Substitutions in a minibinder designed against urease

The target was urease, with the sequence: MILTALLLMQASAQAAQPQVDCENAMTQMDMNICAGREYQAADRELNAVWKKASQRAKSVDKDVGDGTQHRELLAAQRAWLTFRDAQCSFEANQYRGGSIMPLIRSTCLTALTEARTKQLREYLEFPG

The starting binder had the sequence: MDEQLRRIIERMSPSERRKLLEPLSEEEIEMVFRVARLFAEGVHAGKSLDDIIEGLSPEAKEDFRAIEKNKVKRQLFEELLREVLKE

Folding the sequences together gives this model.
Amino acid sequence: MILTALLLMQASAQAAQPQVDCENAMTQMDMNICAGREYQAADRELNAVWKKASQRAKSVDKDVGDGTQHRELLAAQRAWLTFRDAQCSFEANQYRGGSIMPLIRSTCLTALTEARTKQLREYLEFPG
Amino acid sequence: MDEQLRRIIERMSPSERRKLLEPLSEEEIEMVFRVARLFAEGVHAGKSLDDIIEGLSPEAKEDFRAIEKNKVKRQLFEELLREVLKE
């Protein structure tokens, strides 16, 4: 009974994740985890906005009777994605072997992803 | 204002300034910059992030905790750290 209670206490602590409090990330591991979470949130927002932008481009193409706007928007998005990943790998690898490398990568990814999301929102707001 | 901080701010886009600077006082911006510079100095000296954090003064540790509690300050810290590391 005592051993069982100890095992349950350890599992509960890990499930609660008290060691990953992003308002108090005082270790390199926690800083890197929290920056990664920020990137994942930025990436989810990009994907939500992308869905709307893609739908608009398809709607325009239906009215015009061809596929040009969606095809060009998709090509731009694919090129941007390749650029984002390559740029952030380049920035991070300037610090390869160091504990800061994952932090730089995640921060770079967040910055570029939020900037792209803003560009897609501007497309959605453009009247023409 | 520190000359390096001024140069970094001048390179920021209007969107970045609105997002990262406008919500903060000048004192808060300068505090975030000072902490970012301490981290950059440690990185250039070959220290791990753990060693940098452990070596912060009690005041600097309190400042870093305050940065982490505010999403805008945290994002500004990360941007300033990236920029200071380049110089």
């Amino acid at each position: 009974m005592i051993l069982t209670a100890l095992l349950l206490m350890q599992a509960s602590a890990q499930a609660a994740q008290p060691q990953v409090d992003c308002e108090n990330a005082m270790t390199q591991m926690d800083m890197n985890i929290c920056a990664g979470r920020e990137y994942q949130a930025a990436d989810r927002e990009l994907n939500a906005v992308w869905k709307k932008a893609s739908q608009r481009a398809k709607s325009v193409d239906k009215d015009v009777g061809d596929g040009t706007q969606h095809r060009e928007l998709l090509a731009a998005q694919r090129a941007w994605l390749t650029f984002r990943d390559a740029q952030c790998s380049f920035e991070a690898n300037q610090y390869r072997g160091g504990s800061i490398m994952p932090l730089i990568r995640s921060t770079c990814l967040t910055a570029l992803t939020e900037a792209r999301t803003k560009q897609l929102r501007e497309y959605l707001e453009f009247p023409g | 204002m520190d000359e390096q901080l001024r140069r970094i701010i001048e390179r920021m886009s209007p969107s970045e300034r609105r997002k990262l600077l406008e919500p903060l006082s000048e004192e808060e911006i300068e505090m975030v910059f000072r902490v970012a510079r301490l981290f950059a100095e440690g990185v250039h000296a070959g220290k791990s992030l753990d060693d940098i954090i452990e070596g912060l003064s009690p005041e600097a540790k309190e400042d870093f905790r305050a940065i982490e509690k505010n999403k805008v300050k945290r994002q500004l810290f990360e941007e300033l750290l990236r920029e200071v590391l380049k110089e």

All structures and statements about binding below came from computation, not from experiment.

Trial 1 changed binder Lys69 to Asn, Lys71 to Tyr, Gln75 to His and Arg82 to Leu. Lys69 had rested on target Glu23, Lys71 and Gln75 had made marginal contact, and Arg82 had formed a salt bridge with target Glu91 while lying against Thr107 and Cys108. So altered, the binder was predicted to bind far less readily and could not be placed reliably. Losing the salt bridge may have contributed, but no substitution was isolated.

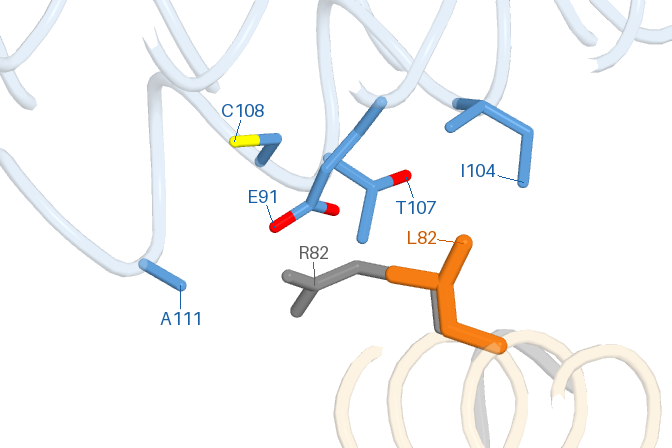
Binder Arg82 to Leu, overlaid on the starting pose near target Glu91, Thr107 and Cys108, with the old side chain gray, the new one orange and target residues blue. Throughout, dashed lines are the polar contacts of just the one model drawn; the description keeps to bonds found in a majority of the models.

Trial 2 changed binder Ile53 to Trp and Phe64 to Tyr. Both had touched target Met26, the first also reaching Thr27 and the second Met31. Bearing these substitutions, the binder was expected to bind far less strongly. No dependable binding position emerged, possibly because this methionine patch could not accommodate a bulky indole or an added hydroxyl.

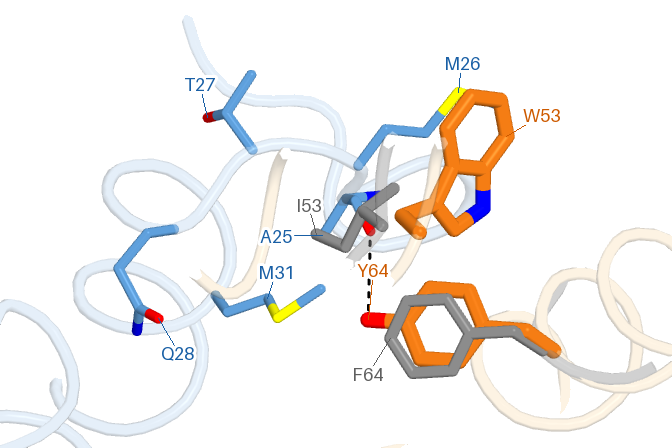
Binder Ile53 to Trp and Phe64 to Tyr, with target Met26, Thr27 and Met31.

Trial 3 changed binder Phe39 to Val and Glu78 to Lys, which had contacted target Met31 and Thr107, respectively. Predicted binding deteriorated. Val39 made no lasting contact, and Lys78 paired with target Glu38 while binder Arg74 lost its bridge to that residue. The lysine may simply have displaced an existing partner, leaving the lost aromatic contact uncompensated.

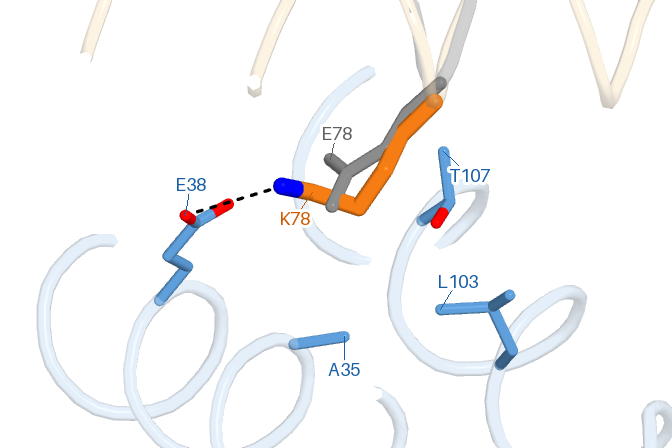
Binder Glu78 to Lys, with target Ala35, Glu38, Leu103 and Thr107.

Trial 4 changed binder Leu49 to Tyr. The leucine had nestled among target Gln28, Ser99 and Ile100, its backbone hydrogen-bonded to Ser99. In this variant, interaction was predicted to be strongly disfavoured. The complex could not be modelled with confidence, suggesting that the ring was too large for the site.

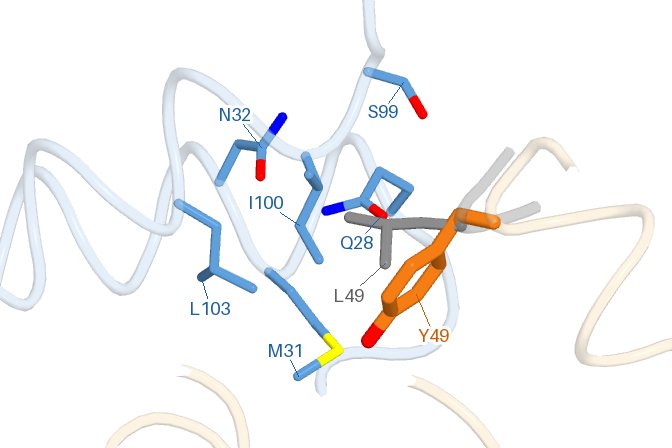
Binder Leu49 to Tyr, with target Gln28, Ser99 and Ile100.

Trial 5 changed binder Gln75, which had only grazed target Glu38 and Glu114, to Arg. The variant was expected to bind more tightly than the starting design. Arg75 lay against target Glu38 and formed a salt bridge with Glu114, so a long, positive side chain appeared to suit this acidic patch. This design became the template for subsequent substitutions.

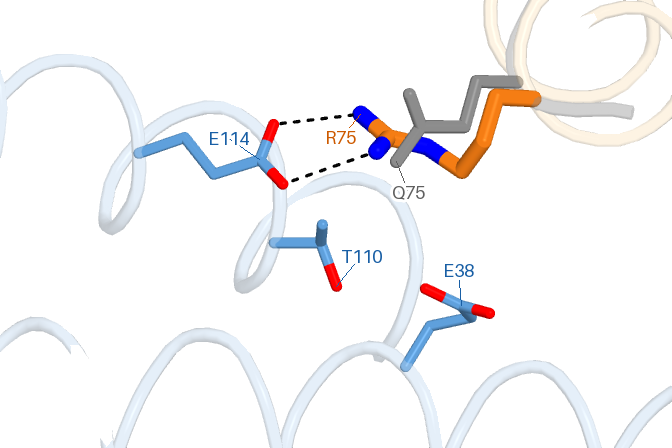
Binder Gln75 to Arg, with target Glu38, Thr110 and Glu114.

Trial 6 changed binder Glu68 to Asp, Arg75 to Lys, Phe77 to Ile and Leu85 to Phe. On the target, these had respectively touched Ala25, the Glu38 and Glu114 pair, Met31 (faintly) and Tyr95. The binder was now predicted to bind far less readily, with no reliable placement. Shorter reach at 68 or 75 and crowding at 85 were plausible causes that could not be separated.

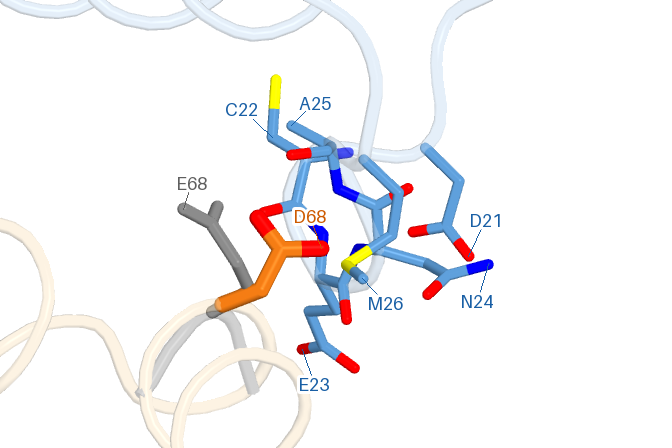
Binder Glu68 to Asp, overlaid on the template pose near target Glu23, Asn24 and Ala25.

Trial 7 changed binder Glu78, which had rested on target Thr107, to Phe. With this substitution, the binder was computed to bind less strongly. The ring kept that contact and also reached target Ala35 and Leu103, while binder Arg65 left target Met26. Extra hydrophobic contact here evidently did not ensure a better interface.

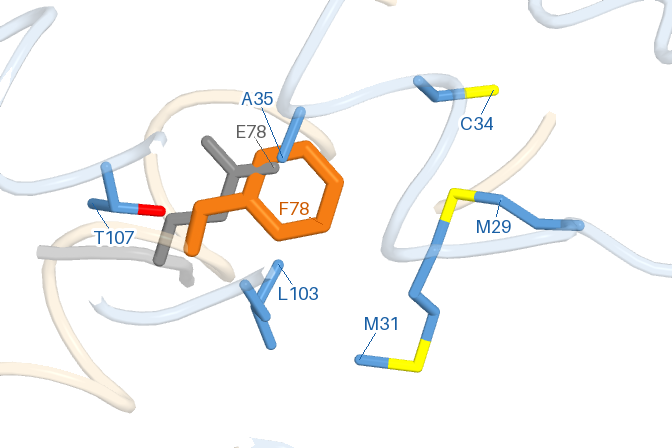
Binder Glu78 to Phe, with target Ala35, Leu103 and Thr107.

Trial 8 changed the same binder residue, Glu78 beside target Thr107, to Thr. Modelled binding again deteriorated. The threonine still touched target Thr107, and binder Arg74 traded a hydrogen bond to the backbone of target Cys22 for simple contact. These small differences did not clearly explain the preference for glutamate.

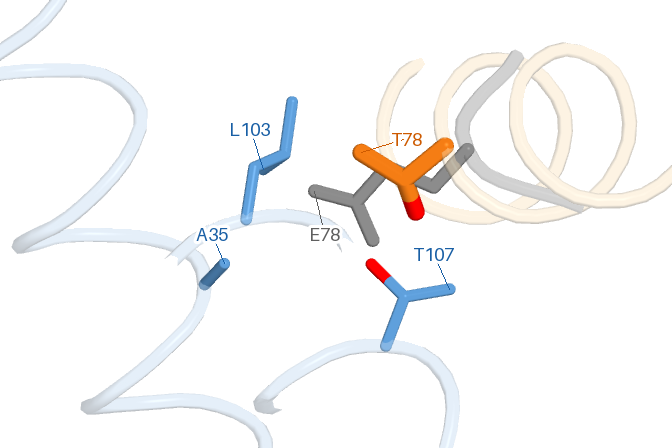
Binder Glu78 to Thr, with target Ala35, Leu103 and Thr107.

Trial 9 repeated binder Leu49 to Tyr, at the site lined by target Gln28, Ser99 and Ile100, this time with Arg75 in the binder. Interaction was again computed to be strongly disfavoured, and no trustworthy complex resulted. The added salt bridge apparently could not offset a poor fit here.

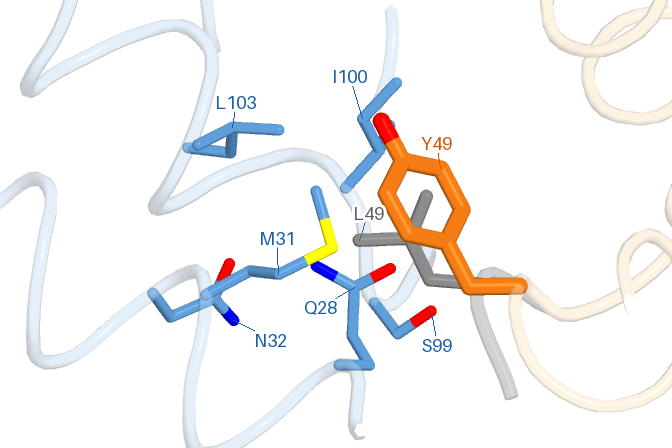
Binder Leu49 to Tyr, with target Gln28, Met31, Ser99 and Ile100.

Trial 10 changed binder Phe39 to Leu and Leu85 to Ile, which had lain against target Met31 and Tyr95, respectively. The variant was expected to bind far less tightly than the template. Leu39 had no persistent contact, although Ile85 touched target Tyr95 and Ile100 and hydrogen-bonded to Tyr95 through its backbone. Contacts lost elsewhere, with target Cys22, Thr27 and Ser99, suggested that the binder had shifted.

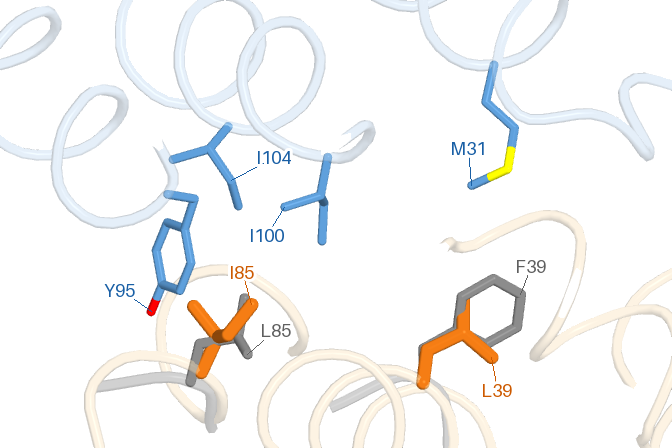
Binder Phe39 to Leu and Leu85 to Ile, with target Met31, Tyr95 and Ile100.

Trial 11 changed binder Ser48 to Asp and Glu68 to Arg. Ser48, in a loop, had brushed target Gln28 and Ser99, and Glu68 had touched target Ala25. The binder was now predicted to bind far more readily. Asp48 hydrogen-bonded to the backbone and side chain of target Ser99, Arg68 to the backbone of target Ala25, and binder Lys69 to target Asn24. Anchoring the loop, removing a negative charge near target Glu23, or both may have helped. Both substitutions entered the template.

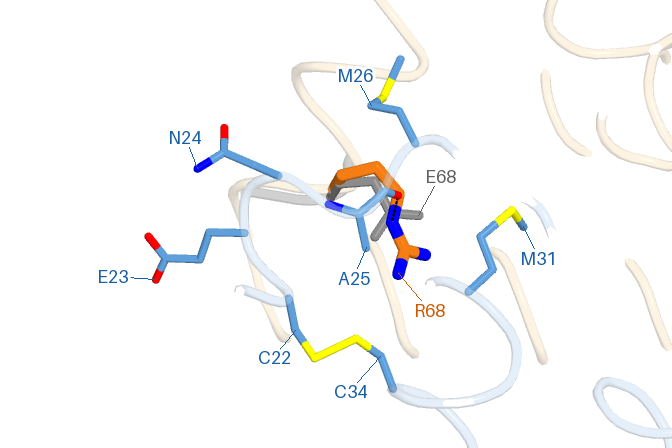
Binder Glu68 to Arg, with target Glu23, Asn24, Ala25 and Met26.

Trial 12 changed binder Phe39 to Leu, Asp48 to Glu, Leu49 to Pro and Lys69 to Arg. Phe39 had by then only skimmed target Met31, Asp48 and Leu49 had held target Ser99, and Lys69 had bonded to target Asn24. Bearing all four, the binder was predicted to bind with roughly unchanged strength, and the template was kept. Glu48 retained a bond to target Ser99, Pro49 touched only target Gln28, and Leu39 and Arg69 made little contact. New packing elsewhere, including binder Arg68 on target Met31, may have compensated.

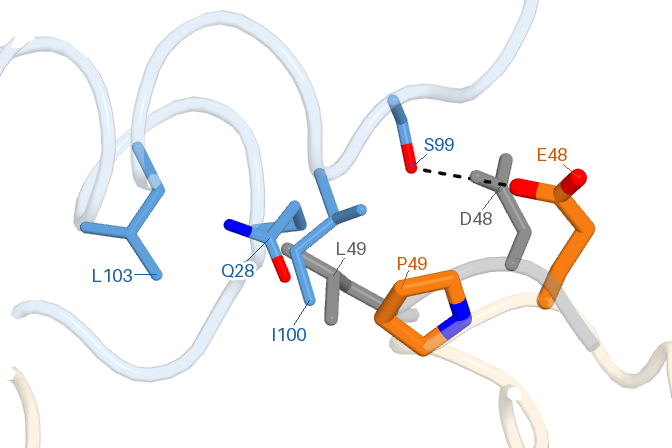
Binder Asp48 to Glu and Leu49 to Pro, with target Gln28, Ser99 and Ile100.

Trial 13 changed binder Arg68, which had touched target Ala25 and hydrogen-bonded to its backbone, to Met. Computed binding remained comparable, and the substitution was not retained. Met68 lay across target Ala25 and Met26, suggesting that nonpolar packing could replace the hydrogen bond and that a positive charge was unnecessary here.

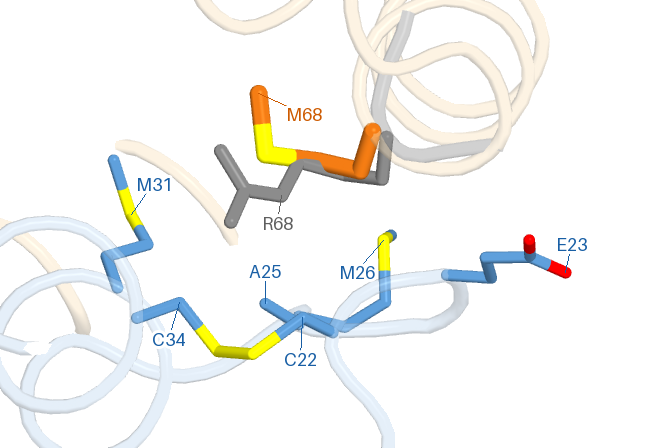
Binder Arg68 to Met, with target Ala25, Met26 and Met31.

Trial 14 combined binder Val43 to Leu with Arg68 to Met. Val43 had contacted target Tyr95 and Ile100, and Arg68 target Ala25. Interaction was predicted to be disfavoured. Leu43 kept only target Ile100, Met68 touched only target Ala25, and binder Leu49 lost its packing against target Ser99 and Ile100. Since Met68 alone had been neutral, the larger residue at 43 was the likelier cause, perhaps by displacing Leu49.

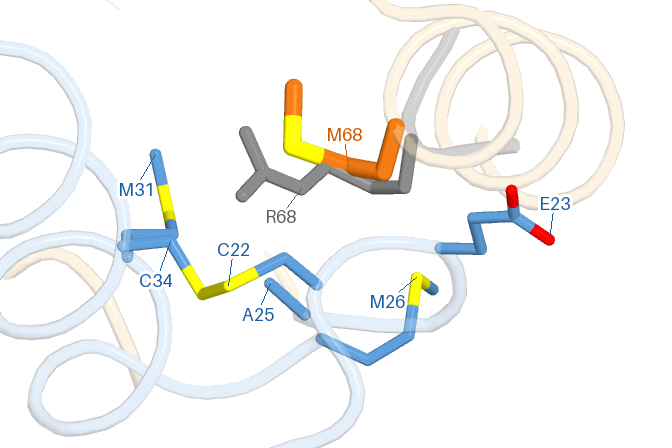
Binder Arg68 to Met, with target Cys22, Ala25 and Met26.

Trial 15 changed binder Asp48 to Ser and Glu78 to Tyr. The aspartate had bonded to target Ser99, and the glutamate had rested on target Leu103 and Thr107. The variant was expected to bind less tightly than the template. Tyr78 kept the same partners, whereas Ser48 lost the hydrogen bonds. This was consistent with an anchoring role for Asp48, although replacing Glu78 had also been costly on its own.

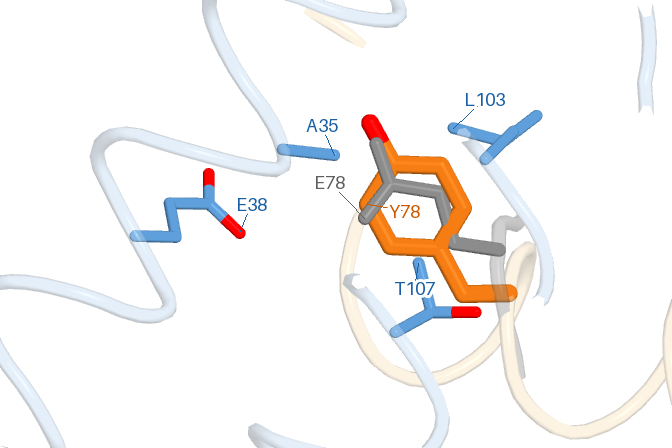
Binder Glu78 to Tyr, with target Ala35, Glu38, Leu103 and Thr107.

Trial 16 changed binder Asp50 to His and Arg65 to Lys. Asp50 had packed against and hydrogen-bonded with target Gln28, and Arg65 had touched target Met26. The resulting binder was predicted to bind less readily. Lys65 preserved its contact, but His50 scarcely reached target Gln28, making the lost hydrogen bonds a plausible explanation.

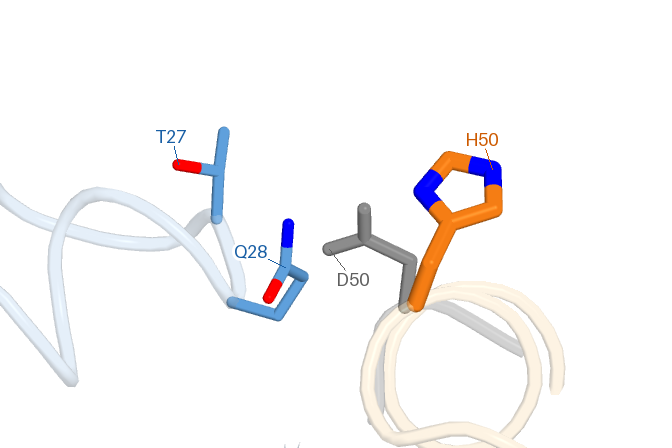
Binder Asp50 to His, with target Thr27 and Gln28.

Trial 17 changed binder Asp50 to Asn and Glu78 to Phe, the former having engaged target Gln28 and the latter target Leu103 and Thr107. Carrying both, the binder was computed to bind far less strongly. Asn50 kept part of the hydrogen bonding and Phe78 additionally reached target Ala35, but binder Phe64 and Arg65 both left target Met26. Phe78 had been unfavourable alone, and Asn50 may have compounded its effect.

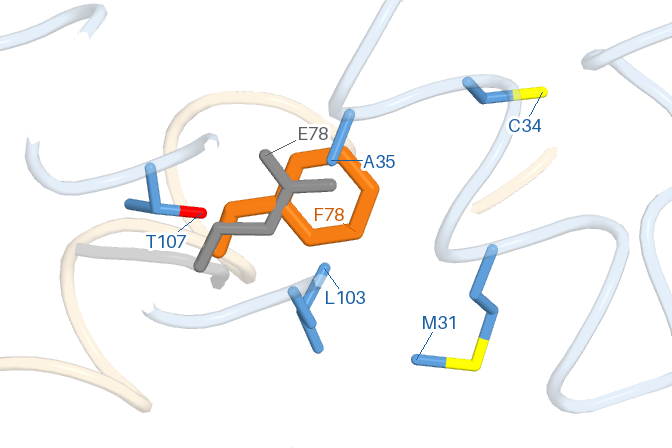
Binder Glu78 to Phe, with target Met31, Ala35, Leu103 and Thr107.

Trial 18 changed binder Ser15 to Ala, Glu16 to Gln, Arg68 to Met and Glu79 to Gln. Ser15 had touched target Lys118 and Arg68 target Ala25, while the glutamates had made little or no contact. Predicted binding improved, and all four were retained. Met68 lay on target Ala25 and Met26, binder Phe77 settled against target Met31, and the other new residues made only glancing contact. These contacts did not clearly explain the gain, since Met68 alone had been neutral. Removing two negative charges may have eased repulsion from an acidic target surface.

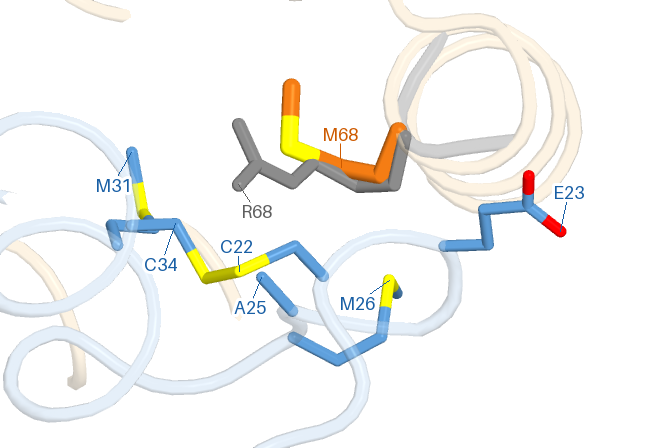
Binder Arg68 to Met, with target Ala25, Met26, Met31 and Cys34.

The design from trial 18 was the best overall and was predicted to bind far better than the start, with a confidently modelled interface. It carried Ser15 to Ala, Glu16 to Gln, Ser48 to Asp, Glu68 to Met, Gln75 to Arg and Glu79 to Gln.

Its sequence was: MDEQLRRIIERMSPAQRRKLLEPLSEEEIEMVFRVARLFAEGVHAGKDLDDIIEGLSPEAKEDFRAIMKNKVKRRLFEQLLREVLKE

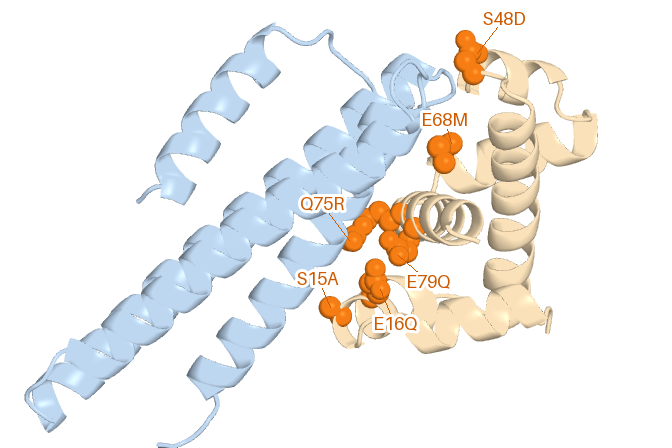
The final complex, with the target pale blue, the binder pale orange and side chains that differ from the start as orange spheres.

Overall, the predictions favoured a hydrophobic centre bordered by positive side chains. In the centre, binder Val43, Leu49, Leu81 and Leu85 covered target Tyr95 and Ile100, while binder Ile53, Phe64, Met68 and Phe77 covered target Ala25, Met26, Thr27 and Met31. At the border, binder Lys71 and Arg74 paired with target Glu38, Lys19 and Arg75 with target Glu114, and Arg82 and Lys86 with target Glu91. Arg75 was the only gain traced to a single substitution.

The favoured binders also had hydrogen-bonding carboxylates at 48 and 50, facing target Ser99 and Gln28, a long Arg or Met at 68, and Glu at 78. The predictions argued most directly against Tyr at 49 and Phe or Thr at 78. On the less certain evidence of combined substitutions, they also discouraged enlarging binder positions 43, 53 and 64 or replacing Asp50, Arg82 or Leu85.